The starting design was a 68-residue helical minibinder that lay with its first and third helices against a largely helical site on a MerR family transcriptional regulator from Alphaproteobacteria.

Target: MQITAVTALFADLPEGELRAWIARGWIRPEPAAQEIAREVVASEGQEWEFEEIDIARVRLVYDLRRAMEIQEDTVPLVLSLLDQVYALRGELRSVLRAIDAQPAPVRESIRALLRR

Starting binder: SLEARVERSYRVARRELEGDEDAVRVLEEAYERAKSAVENGDDEKADEGLLVFLLLFLDGQANYRALN

This is the structural model for those sequences.
Amino acid sequence: MQITAVTALFADLPEGELRAWIARGWIRPEPAAQEIAREVVASEGQEWEFEEIDIARVRLVYDLRRAMEIQEDTVPLVLSLLDQVYALRGELRSVLRAIDAQPAPVRESIRALLRR
Amino acid sequence: SLEARVERSYRVARRELEGDEDAVRVLEEAYERAKSAVENGDDEKADEGLLVFLLLFLDGQANYRALN
Repeated sequence: MQITAVTALFADLPEGELRAWIARGWIRPEPAAQEIAREVVASEGQEWEFEEIDIARVRLVYDLRRAMEIQEDTVPLVLSLLDQVYALRGELRSVLRAIDAQPAPVRESIRALLRR
Repeated sequence: SLEARVERSYRVARRELEGDEDAVRVLEEAYERAKSAVENGDDEKADEGLLVFLLLFLDGQANYRALN
């Protein structure tokens, strides 16, 4: 999804403001394929490819800044903490999948140790 | 305005807590207190409500992304 389409999803979100969030590193979409083939310039002319996760992050920043009026300097702190929670939960899911792939005696041994 | 901020913050937090009845109950109680605080000019108590809305919003964000 292109940046113009993304801004249309949010009331009163100018493209310039969304580009400023990208420049600050709050939103990290992938460069469009042709932008990768050319040397990357300032974000004003850069084309971006927004995936579902990028759009969700735009909504998160929009809600913090526009609805809740969270101070600009606080936004990167909130994003950092949420990203750490997401990363830890992802690691936990990977561990749980690995445990689930083990034979029942191994799973039960692990469960007994976690209880104590 | 503080009233408008309370309303917007509540609405956004409420959206994120779908399916969590305990969190919704906490949010609704905090919302009633915040509305009363705004009506009475008690800015400190209204700010406390805004903080509760933010914390519940973040809790919902963390849980939503973990499920998807």

The first helix met the target from Arg59 to the loop residue Glu69, while the third covered hydrophobic side chains such as Leu60, Met68 and Leu82 and reached the target's Tyr86 and Arg89. All structures and outcomes described here were computed, and none was checked experimentally. Each mutant was made from the best binder so far, termed the reference, and compared with it.

The first mutant combined valine 12 to leucine with alanine 66 to lysine. Val12 had packed against the target's Asp63 and Ala67, and Ala66 against its Arg89. The predicted effect on affinity was detrimental. Leu12 additionally reached the target's Met68, but Lys66 found no steady partner and the binder's Phe57 lost contact with target Asp63. A positive charge may have been unwelcome near the target's Arg89, although the larger leucine could also have been responsible.

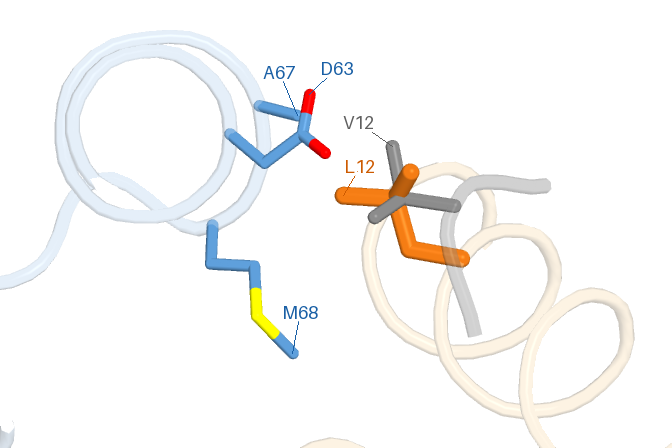
Valine 12 to leucine beside target Asp63, Ala67 and Met68, with the old side chain gray, the new one orange and target residues blue. The close-ups each come from a single predicted structure, whose polar contacts are dashed; the text goes by what most predictions agree on, which may be fewer bonds.

Alanine 46 to valine, at a third-helix position without steady target contact, was paired with alanine 66 to glutamate, beside the target's Arg89. This binder was predicted to stick about as well as the reference, which was retained. Neither new residue engaged the target consistently, so a complementary charge did not guarantee a salt bridge.

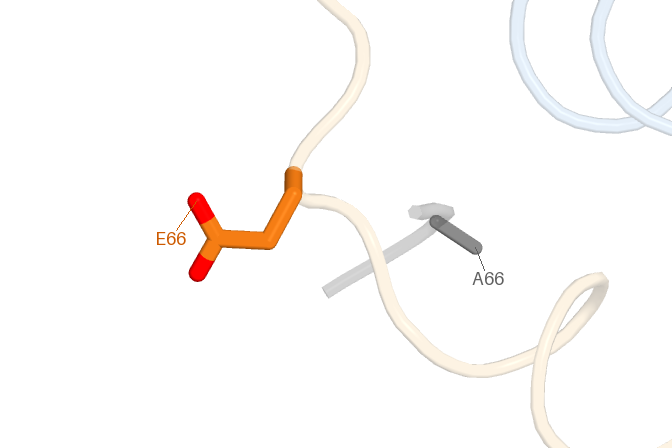
Alanine 66 to glutamate, with the old binder superposed on the new pose and no target residue close enough to draw.

Valine 24 to isoleucine accompanied glutamine 61 to valine. Val24, in the second helix, had no steady target contact, whereas Gln61 had packed on the target's Leu60 and formed a backbone hydrogen bond to its Tyr86. The mutant was expected to bind more avidly and became the reference. Ile24 remained out of contact, and Val61 kept the hydrogen bond but no longer touched target Leu60. A nonpolar residue may have suited these hydrophobic surroundings, but no new contact explained the gain.

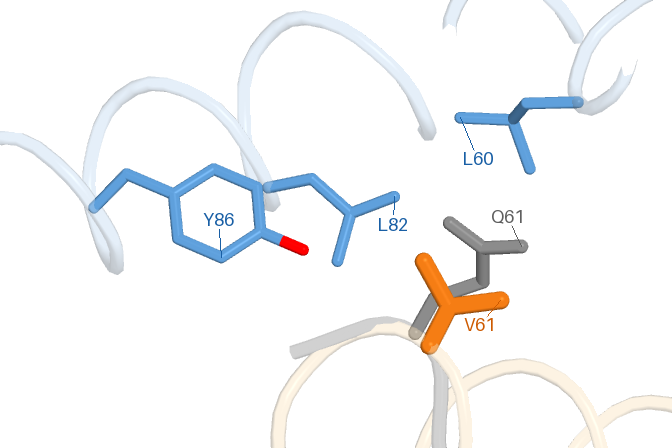
Glutamine 61 to valine among target Leu60, Leu82 and Tyr86.

Arginine 5 to aspartate was combined with serine 9 to alanine. Arg5 had hydrogen-bonded to the backbone of the target's Met68 and packed on its Glu69, while Ser9 rested on the same methionine. Binding was expected to be far weaker, and no reliable pose emerged. Aspartate lacks arginine's reach and hydrogen-bond donors, and might also have repelled target Glu69.

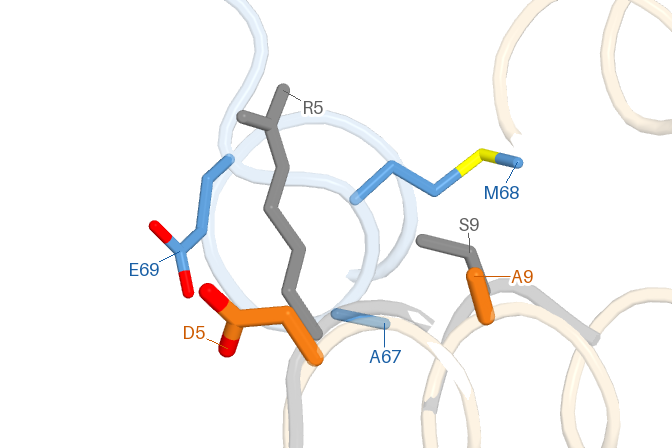
Arginine 5 to aspartate and serine 9 to alanine, superposed on the reference pose near target Ala67, Met68 and Glu69.

Arginine 8 to isoleucine came with alanine 66 to glutamate. Arg8 had packed on the target's Ala67, hydrogen-bonded to its backbone and formed a salt bridge with target Glu69. Ala66 had touched the target's Arg89 and made a backbone hydrogen bond to its Arg93. Predicted association was strongly disfavored, and the binder could not be placed with confidence. Since the glutamate had been tolerated earlier, the likelier cause was the loss of Arg8's polar interactions.

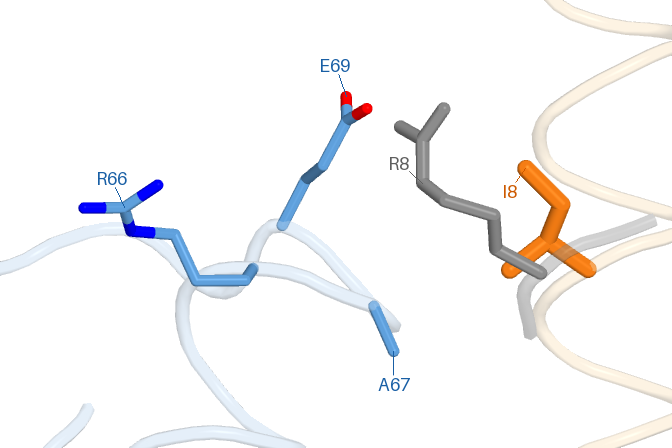
Arginine 8 to isoleucine near target Arg66, Ala67 and Glu69.

Serine 9 to alanine and arginine 65 to tyrosine altered residues that lay against the target's Met68 and Tyr86, respectively. The modelled interface was plausibly less stable. Both contacts survived, and the binder's Arg5 gained a salt bridge to target Glu69. However, Arg5 and Arg8 lost their hydrogen bonds to the target backbone, and the binder's Leu58 left target Val78, suggesting that one or both mutations had shifted the pose.

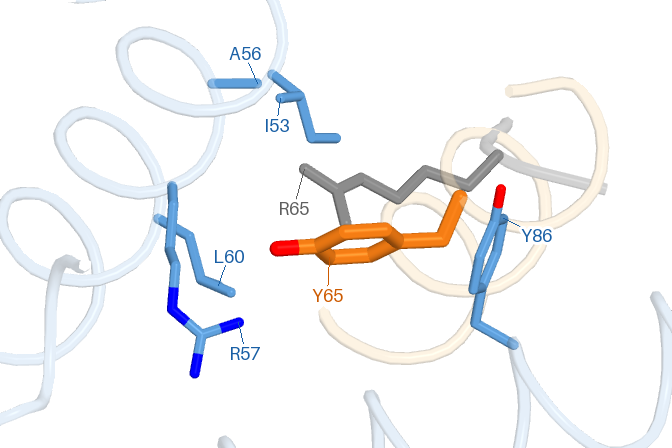
Arginine 65 to tyrosine with target Ile53, Leu60 and Tyr86 among its neighbors.

Arginine 5 to tyrosine and serine 9 to threonine changed two residues that contacted the target's Met68, the arginine also lying on its Glu69. The computed effect on affinity was severely detrimental, leaving no dependable pose. A rigid ring probably could not reproduce the arginine's hydrogen bonding, though the branched threonine may have contributed.

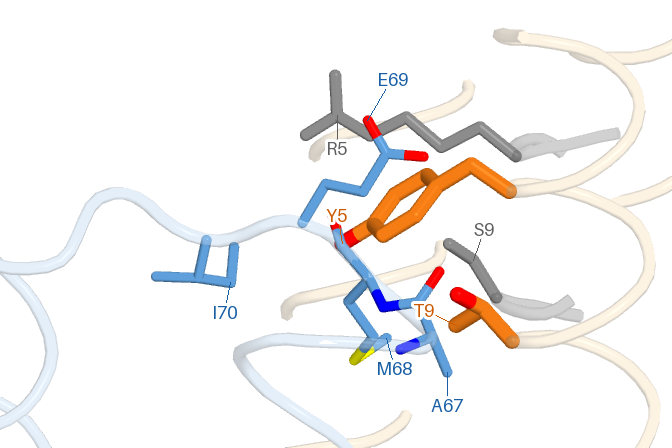
Arginine 5 to tyrosine and serine 9 to threonine, superposed on the reference pose beside target Met68, Glu69 and Ile70.

Valine 61 to isoleucine was joined by arginine 65 to threonine. Both original residues had met the target's Tyr86, by a backbone hydrogen bond and by packing, respectively. The binder was predicted to hold about as well as the reference and was not carried forward. Ile61 kept the bond and reached target Leu82, whereas Thr65 only grazed Tyr86 and the binder's Ala66 left target Arg89. These gains and losses may have cancelled.

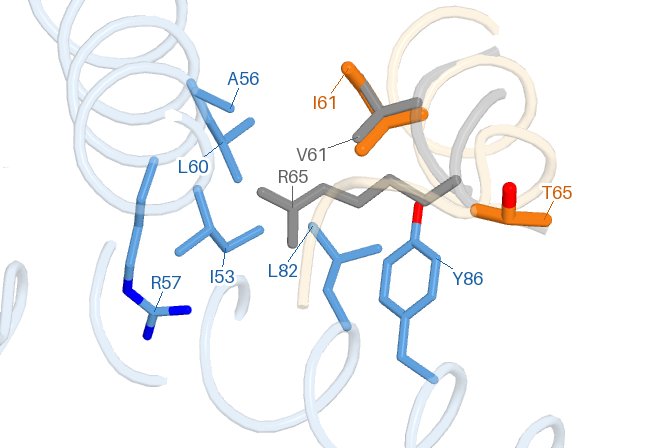
Valine 61 to isoleucine and arginine 65 to threonine near target Leu60, Leu82 and Tyr86.

Arginine 5 to histidine and arginine 8 to methionine replaced both residues that had gripped the target from Ala67 to Glu69. The mutant was expected to bind far less avidly, and its placement was uncertain. Histidine is short and mostly neutral, and methionine offers length without donors, so neither was likely to preserve the polar network.

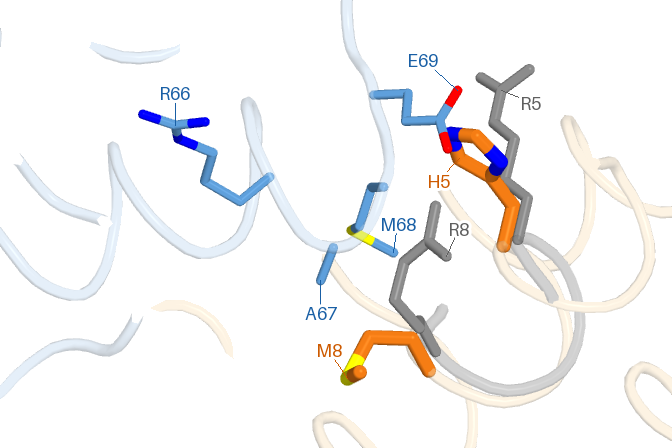
Arginine 5 to histidine and arginine 8 to methionine, superposed on the reference pose beside target Arg66 to Glu69.

Phenylalanine 57 to tyrosine was paired with alanine 62 to leucine. Phe57 had packed on the target's Leu60, Asp63, Leu64 and Met68, while Ala62 made only a backbone hydrogen bond to its Arg89. Binding was expected to be stronger, and this mutant became the reference. Tyr57 kept its packing except against Leu64 and hydrogen-bonded to target Asp63. Leu62 retained its backbone bond and covered the target's Leu82, Val85 and Tyr86. The binder's Arg5 also gained a hydrogen bond to the backbone of target Glu69, while Ala66 slipped from target Arg89. Pairing the aspartate and burying more hydrophobic surface could each have helped.

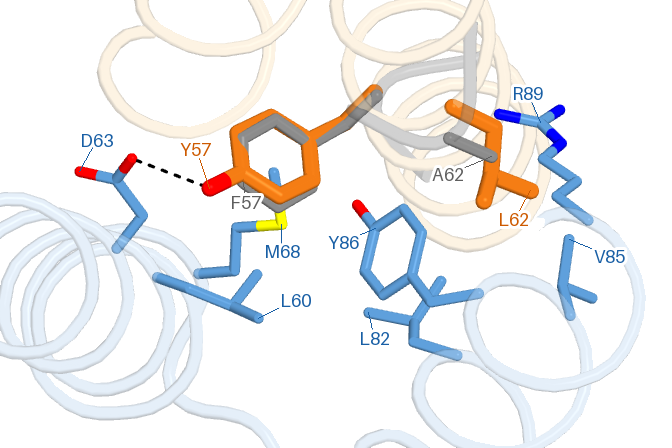
Phenylalanine 57 to tyrosine and alanine 62 to leucine with target Leu60, Asp63, Met68, Leu82, Val85 and Tyr86.

Arginine 5 to methionine accompanied leucine 54 to phenylalanine. Arg5 had bonded to the backbone of the target's Met68 and Glu69, and Leu54 had packed on its Met68 and Ile70. Modelled association was heavily disfavored, with no trustworthy pose. Methionine could not donate those hydrogen bonds, and the phenyl ring may have added crowding.

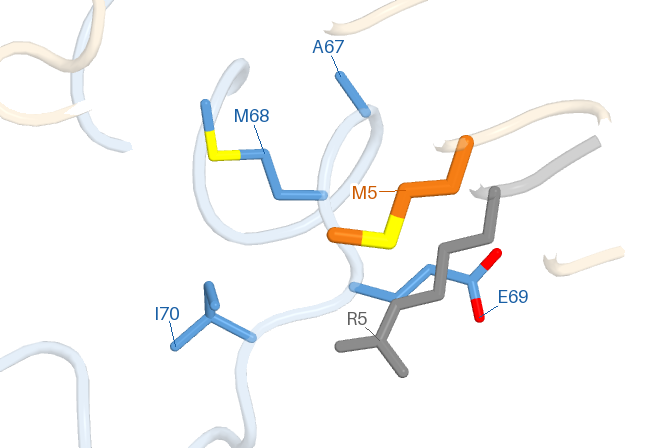
Arginine 5 to methionine, superposed on the reference pose near target Met68, Glu69 and Ile70.

Arginine 8 to tryptophan and tyrosine 57 to asparagine altered the partner of the target's Ala67 and Glu69 and the ring lying across its Leu60, Asp63 and Met68. The computed interface was plausibly much less stable, and no pose could be assigned confidently. Losing either the salt bridge or the aromatic packing might have sufficed.

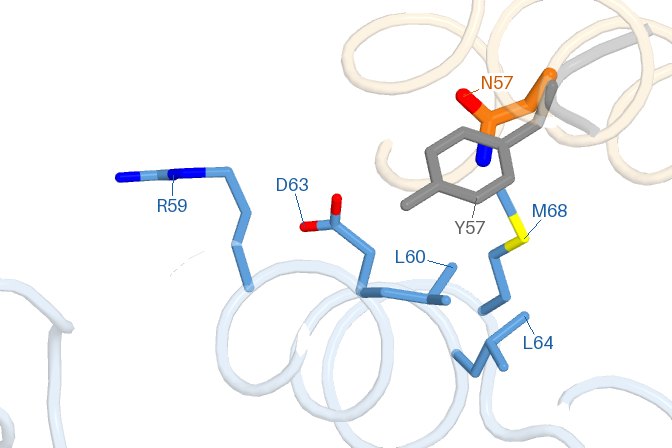
Tyrosine 57 to asparagine, superposed on the reference pose among target Leu60, Asp63, Leu64 and Met68.

Arginine 5 to valine was combined with arginine 65 to phenylalanine, changing contacts with the target's Met68 and Glu69 at one end of the site and its Tyr86 at the other. The predicted effect on affinity was sharply detrimental, and the pose was unresolved. Lost hydrogen bonds at binder position 5 were the likelier cause, although the earlier mutant with a ring at 65 had also fared poorly.

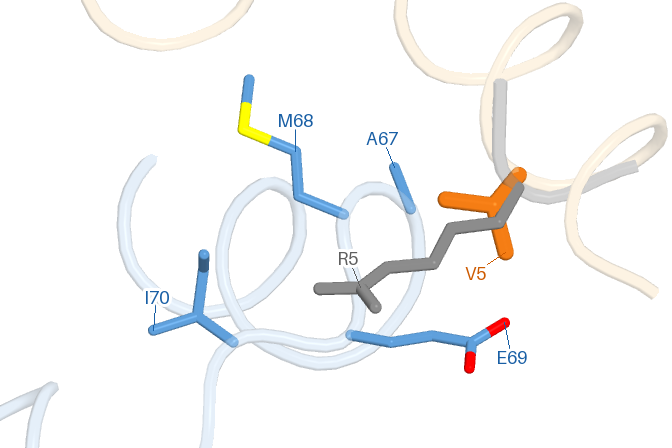
Arginine 5 to valine, superposed on the reference pose beside target Met68, Glu69 and Ile70.

Arginine 5 to valine was next paired with arginine 8 to glutamate, again at the residues holding the target's Ala67 to Glu69. This binder was predicted to stick far worse and adopted no convincing pose. Besides removing the donors, the mutations probably replaced attraction to target Glu69 with repulsion.

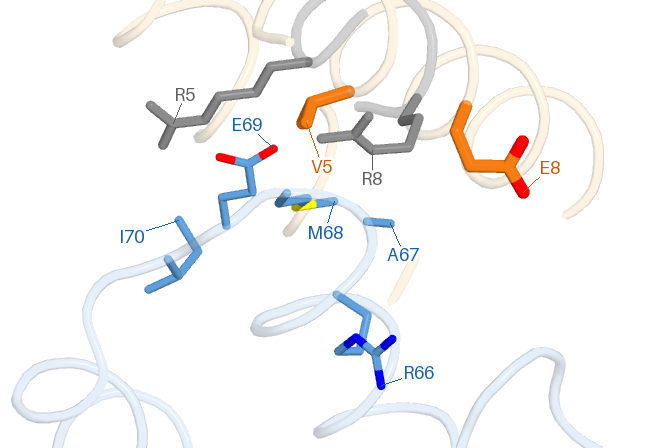
Arginine 5 to valine and arginine 8 to glutamate, superposed on the reference pose near target Arg66 to Ile70.

Arginine 65 to isoleucine came with alanine 66 to glycine. Arg65 had packed on the target's Tyr86, and Ala66 had merely brushed its Arg89. The mutant was expected to bind about as avidly as the reference, which was kept. Neither replacement made steady contact, suggesting that the original pair had contributed little.

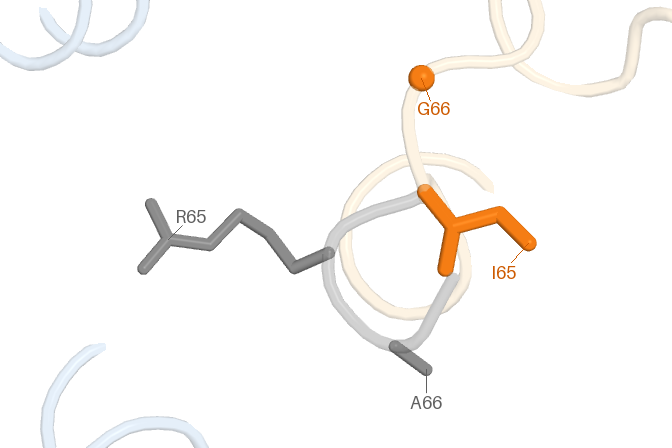
Arginine 65 to isoleucine and alanine 66 to glycine, with the old binder superposed on the new pose and no target residue within drawing range.

Arginine 65 to leucine and alanine 66 to glutamate altered the same contacts with the target's Tyr86 and Arg89. Binding was expected to be stronger, and the mutant became the reference. Leu65 kept the packing on Tyr86, while Glu66 packed on the target's Tyr86 and Arg93 and formed salt bridges with its Arg89 and Arg93. The binder's Arg5 lost its bond to the backbone of target Glu69, and Leu62 its backbone bond to target Arg89. Because the glutamate had brought no gain in earlier mutants, its apparent value may have depended on Leu65 or on the mutations already adopted.

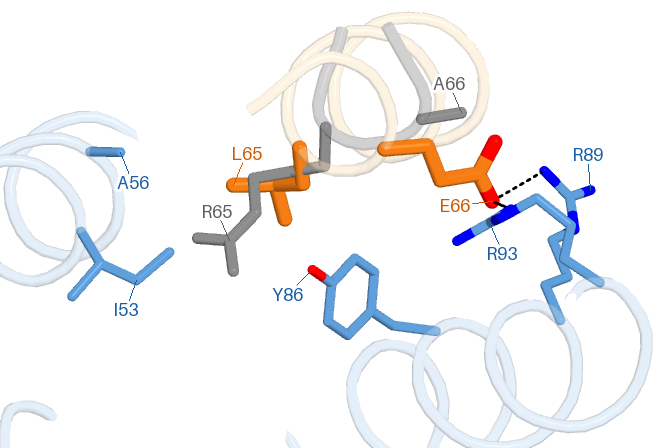
Arginine 65 to leucine and alanine 66 to glutamate near target Tyr86, Arg89 and Arg93, with the old binder superposed on the new pose.

This last mutant was the best overall, carrying Ile24, Tyr57, Val61, Leu62, Leu65 and Glu66. Its interface was modelled with confidence, and it was predicted to bind far better than the starting design.

Final binder: SLEARVERSYRVARRELEGDEDAIRVLEEAYERAKSAVENGDDEKADEGLLVFLLLYLDGVLNYLELN

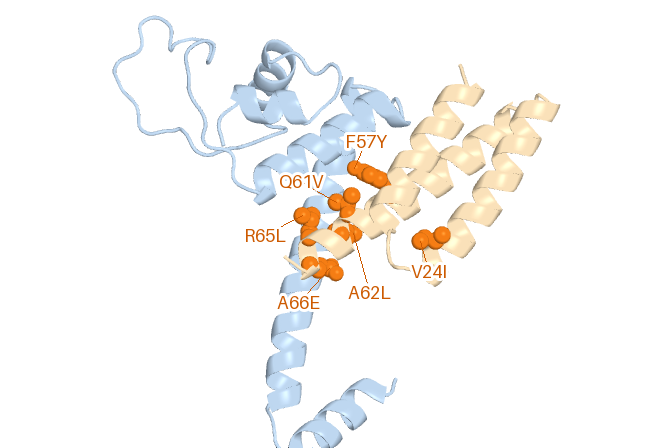
The final complex, with the target pale blue, the binder pale orange and side chains differing from the start as orange spheres.

Taken together, the predictions favored arginines at binder positions 5 and 8, where long, positive hydrogen-bond donors met the target's exposed backbone and Glu69. Every mutant lacking either fared far worse, although each carried a second mutation. In the center, they favored tyrosine at 57, packing on the target's Leu60 and Met68 and bonding to its Asp63, and leucines at 54, 58 and 62, covering its Met68, Val78, Leu82 and Val85. Valine or isoleucine suited binder position 61. At the far end, they favored leucine at 65 against target Tyr86 together with glutamate at 66 against target Arg89 and Arg93. Chiefly to be avoided was replacing either first-helix arginine and, more tentatively, placing a small polar residue at 57, an aromatic ring at 65 or a positive charge at 66.